Client: The target is large ribosomal subunit protein uL22 from Mycoplasma mobile.

Target sequence: MESRATVKVQRISARKARLVADLIRYKSANDALSILYNTNKKASALFIKLLNSAVANAINNHGMNNEKLVVEKVLVNEGPTLKRFQPRSQGRAYSIFKRTSHLEIVLKEK

Starting nanobody, numbered sequentially along the chain: QVQLVESGGGLVQAEGSLRLSCLVSGDLFSEGLLGWYRQAPGKQREFVARIFGEYMIKYADSVRGRFTISKDNSKKTLYLQMGSLQPEDTAVYYCRLQNFGVYWGQGTQVTVSS

This is the structural model for those sequences.
């Protein structure tokens, strides 16, 4: 029995997101939360929100015990690359490409 | 900016109950990791309980089954319902909020007499 939460098109590269994902994989939900709050990275804030959503789903939709939840999977998939224009002096702009990622947490009751 | 104000402490007989409240001013309440810590005389401050969101709750082993942490987002208030109190629970109880910085309240004294 599993609980999932997914967010798409987050403004973070897959490489950077995977570094944080590796820290929390296979941890209890409570340990993962502690790790994320003590990791001062942009991806940490994204995973905190995602973890909260996955825990809420586990409890509300599956009746799981919050003290038994374990992070079974943390999936990071590359999303679309977004084109942005950077203004410059003299009115000239140039293109900047921003990577995105799709993030997913899967919780399992141990 | 962010202030945490504890209330509800006092003197209570052993086996009694007490409810602590922590009012949080500012915008960080609903997204923060909220908790209770305590410090008895001559000891280091120790973890009691914490809550994130509605469901991620952890208790110290010494209080599990006797204390209940909860919160009310609309009132921006964190609670600690303490039951089956023992003299060993005597301490100054502190409210804590973490969001990547750490904020502490001033503390409220709980004294459990035998």

Consultant: All structures and binding effects discussed here are predicted by computation, and none is measured in a laboratory.

Client: What does G53K, in the binder's CDR2, do in the first round?

Consultant: It scores below the starting design, which stays. Binder G53 only grazes target N52, and with lysine there is no reliable model of the complex. The loop may need glycine's small size or backbone freedom.

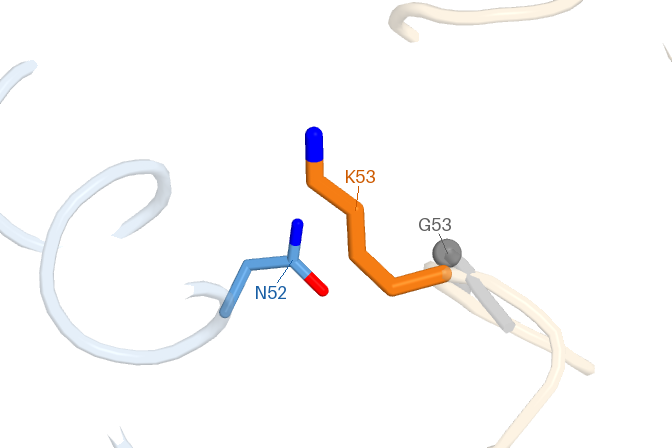
G53K overlaid on the earlier pose near target N52, with the old residue gray, the new one orange and the target blue. Each close-up shows one of several predicted models, with close polar atoms joined by dashes; the text counts only contacts that most of the models share.

Client: And R50S, in the same loop?

Consultant: The score is about level, so it is not kept. Binder R50 hydrogen bonds to target S34 and the backbone of N30. Serine makes no lasting contact, but binder L33 gains packing against target L33, which may offset the loss.

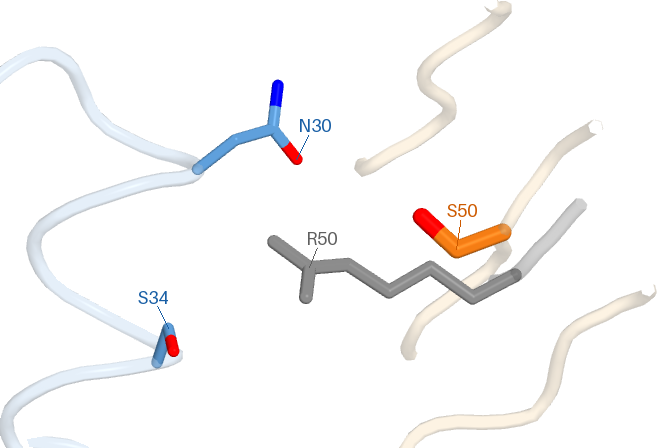
R50S with target N30 and S34.

Client: How does Q98N in CDR3 fare?

Consultant: It is superior by the score and is carried forward. The shorter amide keeps the hydrogen bond to target N38 while giving up packing against Y37. Those contacts alone do not explain the gain.

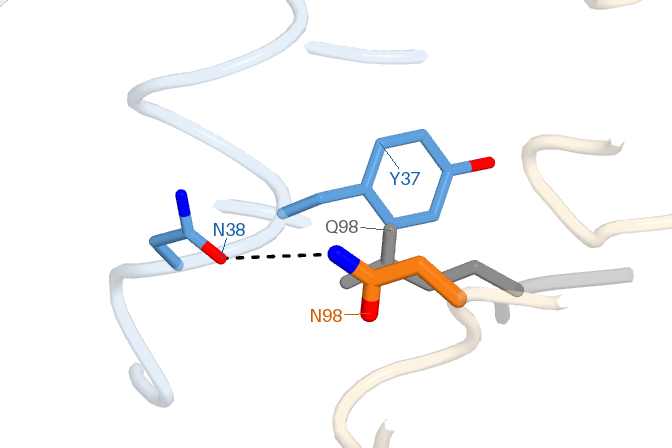
Q98N with target Y37 and N38.

Client: What about R50Q on top of that?

Consultant: This replacement is expected to help, and it joins Q98N. Glutamine keeps the hydrogen bond to target S34 but drops the one to N30. The backbone of binder I57 now bonds to target N30, and binder K58 forms a salt bridge with target D31. Glutamine may let the loop settle closer than arginine does while reaching farther than serine.

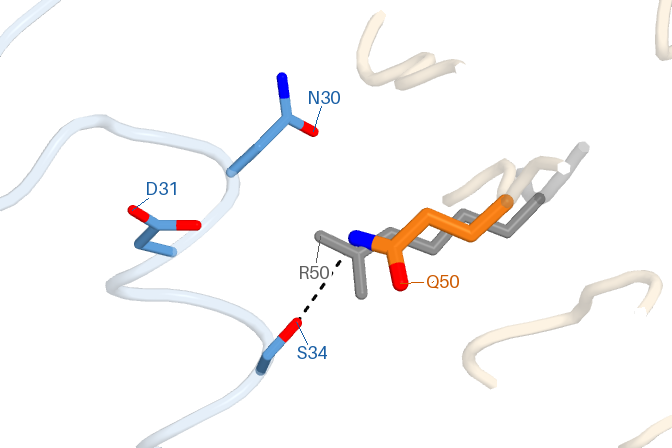
R50Q with target N30, D31 and S34.

Client: What happens with L33A in the binder's CDR1?

Consultant: It scores below the best design so far. Leucine rests against target Y37, which alanine hardly reaches, and binder N98 loses its hydrogen bond to target N38. Leucine's bulk probably steadies this patch, and it stays.

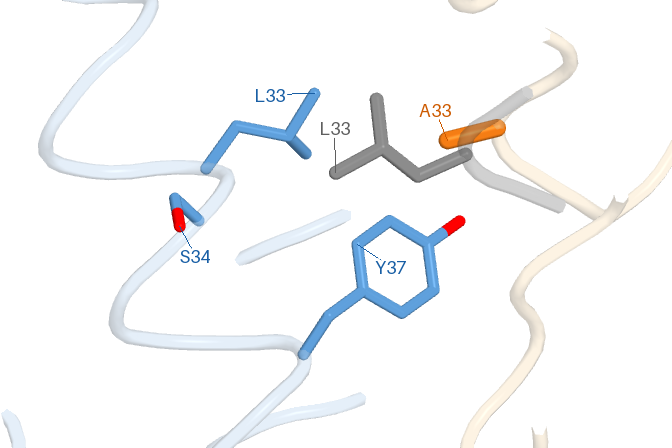
Binder L33A with target L33, S34 and Y37.

Client: And M56N, back in CDR2?

Consultant: That is far inferior by the score and is dropped. Methionine lies against target A29, L33, L51 and V55, a hydrophobic surface formed by helices. With asparagine, the binder cannot be placed with confidence. A short polar amide probably neither fills that space nor tolerates burial there.

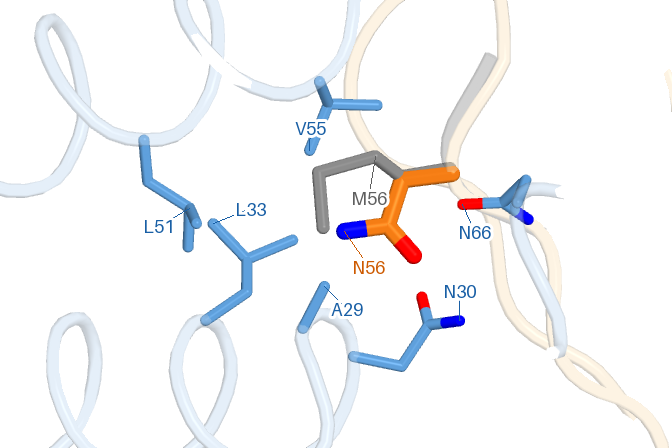
M56N overlaid on the earlier pose, with target residues including A29, L33, L51 and V55.

Client: What does K58Y do, two positions along?

Consultant: It scores above the best design so far and is kept alongside R50Q+Q98N. Lysine touches target N30 and pairs with D31. Tyrosine trades that salt bridge for packing against target A29, N30, N66 and E67, plus a hydrogen bond to N66.

Elsewhere, binder L33 meets target L33, binder Q50 bonds to target N30, and binder Y55 leans on target N60, although binder I57 loses its backbone bond to N30. A broad ring with a polar tip seems worth more here than the charge pair.

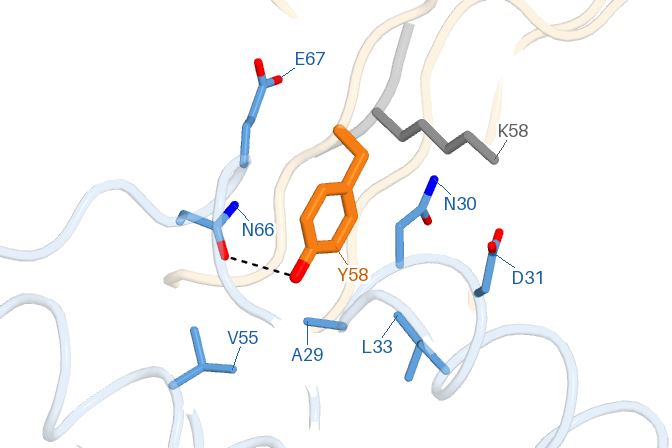
K58Y with target residues including A29, N30, D31, N66 and E67.

Client: How about F100L in CDR3?

Consultant: It is expected to hurt, so phenylalanine remains. The ring spreads across target Y37, T39, N40, S44, A45 and I48, whereas leucine holds no consistent contact. Binder M56 also loses touch with target A29. The site apparently needs the ring's size and shape as well as its hydrophobicity.

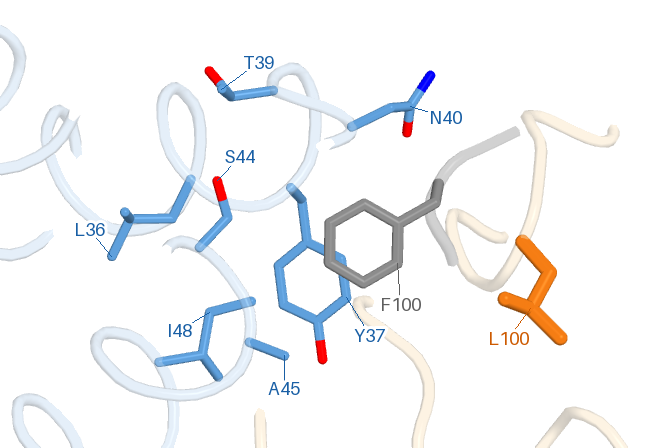
F100L with target residues including Y37, T39, N40, S44, A45 and I48.

Client: What comes of Y55P in CDR2?

Consultant: It scores far below the best design so far and is discarded. Tyrosine covers target A56, I59 and N60, hydrogen bonds to N60, and bonds through its backbone to target N66. The proline variant has no dependable pose. Proline removes the aromatic ring and constrains the backbone, and either could be responsible.

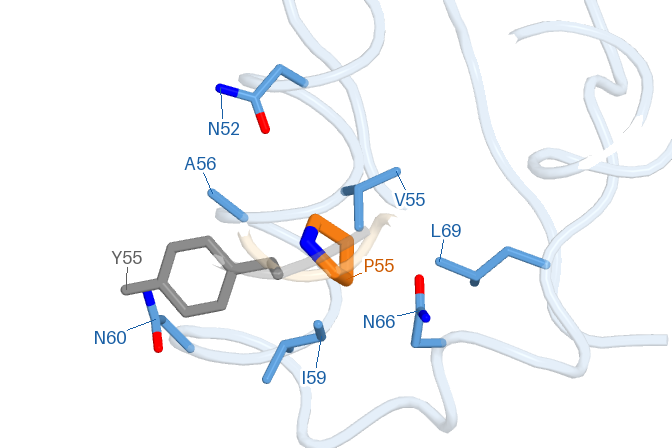
Y55P overlaid on the earlier pose, with target residues including A56, I59, N60 and N66.

Client: And L33M in the binder?

Consultant: By the score it is inferior, so leucine stays. Methionine keeps the contacts with target L33 and Y37 and adds S34. However, binder Q50 loses its bond to S34, binder M56 leaves target N52, and binder F100 leaves target T39. The longer chain may gain its contact by nudging the rest of the interface.

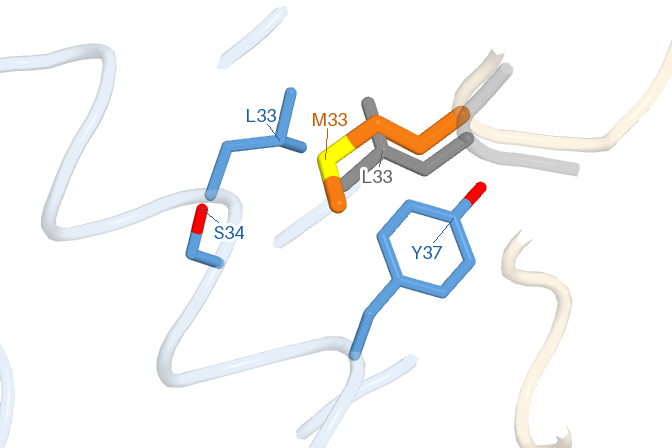
Binder L33M with target L33, S34 and Y37.

Client: Where does M56E land?

Consultant: Far below the best design so far, and it is not kept. Methionine's packing against target A29, L33, L51, N52 and V55 gives way to a complex too uncertain to interpret. Burying a carboxylate is costly, and together with M56N this suggests that the position needs a nonpolar side chain.

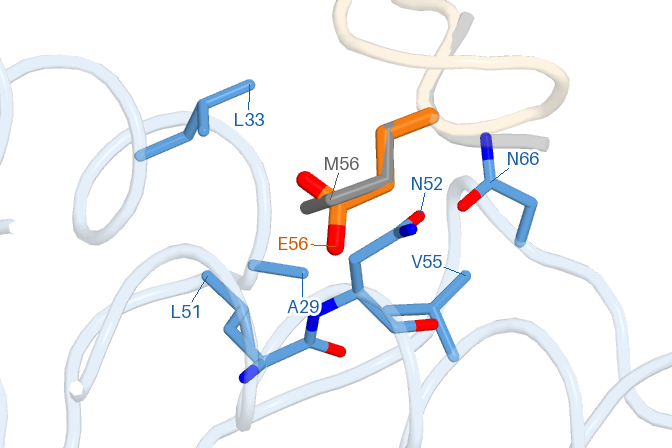
M56E overlaid on the earlier pose, with target residues including A29, L33, L51, N52 and V55.

Client: What about E31M in CDR1?

Consultant: It is expected to hurt greatly, so glutamate is retained. Binder E31 contacts the target only through a backbone hydrogen bond to Y37, yet the methionine variant yields no trustworthy placement. Methionine has the same backbone, so the contacts leave this result unexplained.

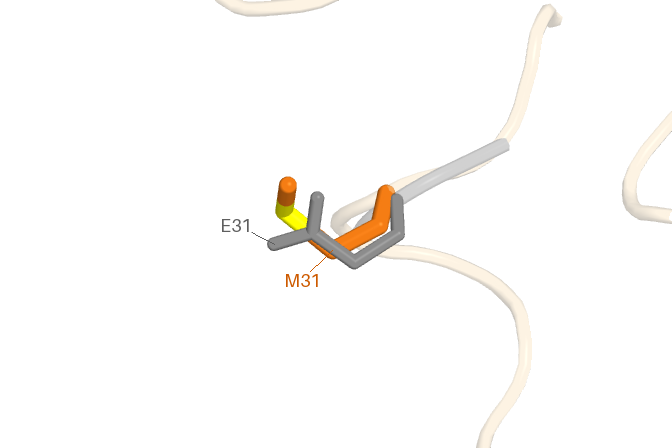
E31M overlaid on the earlier pose, with no target residue close enough to draw.

Client: How does the round with Y58L go?

Consultant: The variant is markedly inferior by the score and is set aside. Tyrosine's contacts with target A29, N30, N66 and E67 disappear, and leucine sits against target V55 and A56 instead. Binder Q50 loses its bonds to target N30 and S34, and binder L33 parts from target L33. This suggests that the whole binder shifts.

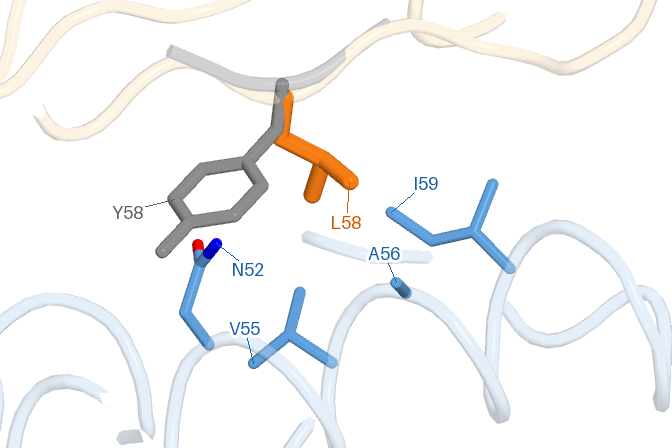
Y58L with the old binder overlaid on the new pose, near target N52, V55, A56 and I59.

Client: And E31D in the binder?

Consultant: It makes essentially no difference to the score, so E31 stays. Aspartate preserves the backbone hydrogen bond to target Y37. Set beside E31M, this hints that charge or polarity matters more here than length.

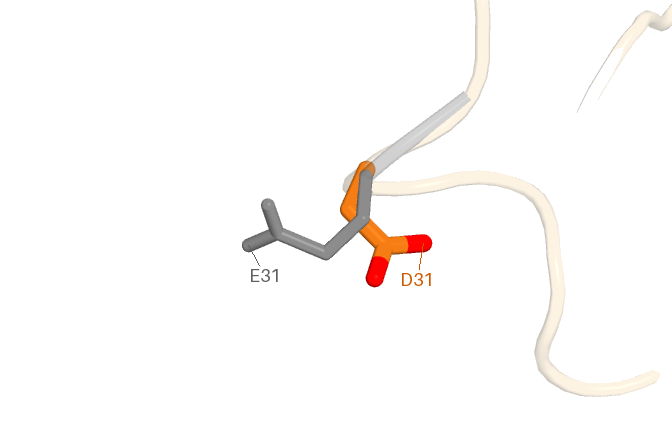
Binder E31D, with no target residue close enough to draw.

Client: What does I57Q do in CDR2?

Consultant: It roughly ties with the best design so far and is not adopted. Both residues hydrogen bond to target N66 through the backbone, which probably explains the tolerance. Binder M56 loses its contact with target A29 at no evident cost.

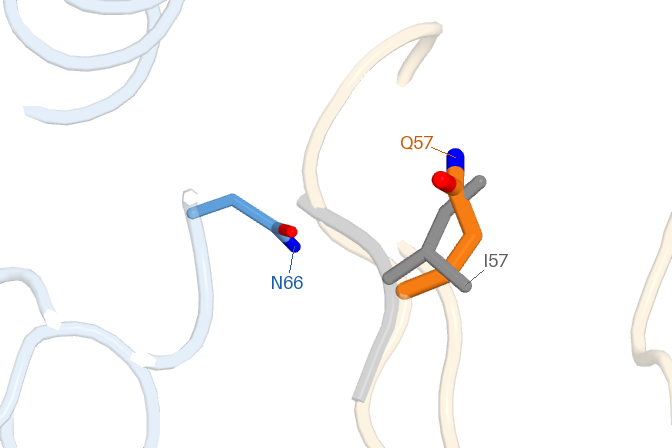
I57Q with target N66.

Client: And Y58A?

Consultant: Alanine scores below tyrosine, which stays. Of the ring's contacts, only packing against target N30 survives. Binder Q50 loses its bond to N30, binder M56 its contact with target N52, and binder R64 its packing against target E67. The penalty is milder than with leucine, perhaps because alanine does not draw the binder toward another patch.

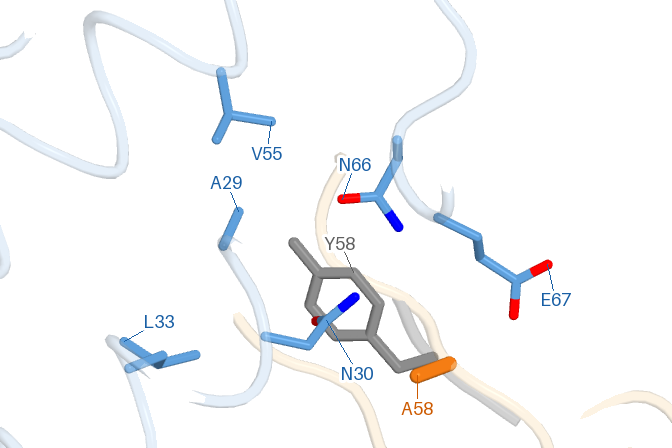
Y58A with target residues including A29, N30, N66 and E67.

Client: Which design is best overall?

Consultant: R50Q+K58Y+Q98N, which scores far above the start and has a confidently predicted interface.

Its sequence is: QVQLVESGGGLVQAEGSLRLSCLVSGDLFSEGLLGWYRQAPGKQREFVAQIFGEYMIYYADSVRGRFTISKDNSKKTLYLQMGSLQPEDTAVYYCRLNNFGVYWGQGTQVTVSS

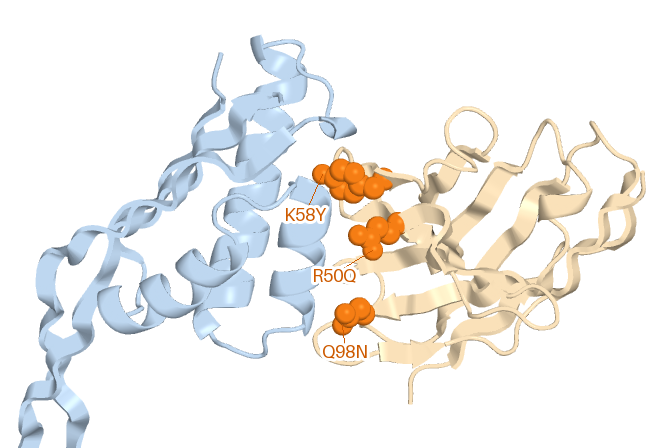
The final complex, with the target pale blue, the binder pale orange and the side chains from R50Q+K58Y+Q98N as orange spheres.

Client: What does this target want from a binder?

Consultant: The predictions favor hydrophobic packing across its helices, edged with hydrogen bonds. That means a nonpolar binder M56 against target L33, L51 and V55, with aromatic rings around it: binder Y55 by target I59 and N60, binder Y58 by target N30 and N66, and binder F100 by target A45 and I48. Binder F52 also packs against the helices and binder R64 pairs with target E67, though no round tests either.

At the binder's other contact positions, the predictions favor leucine at 33, glutamine at 50, asparagine at 98 and an acidic residue at 31, while 57 accepts isoleucine or glutamine. They argue against polar or charged residues at 56, lysine at 53, methionine at 31, alanine or methionine at 33, and giving up the aromatic rings at 55, 58 or 100.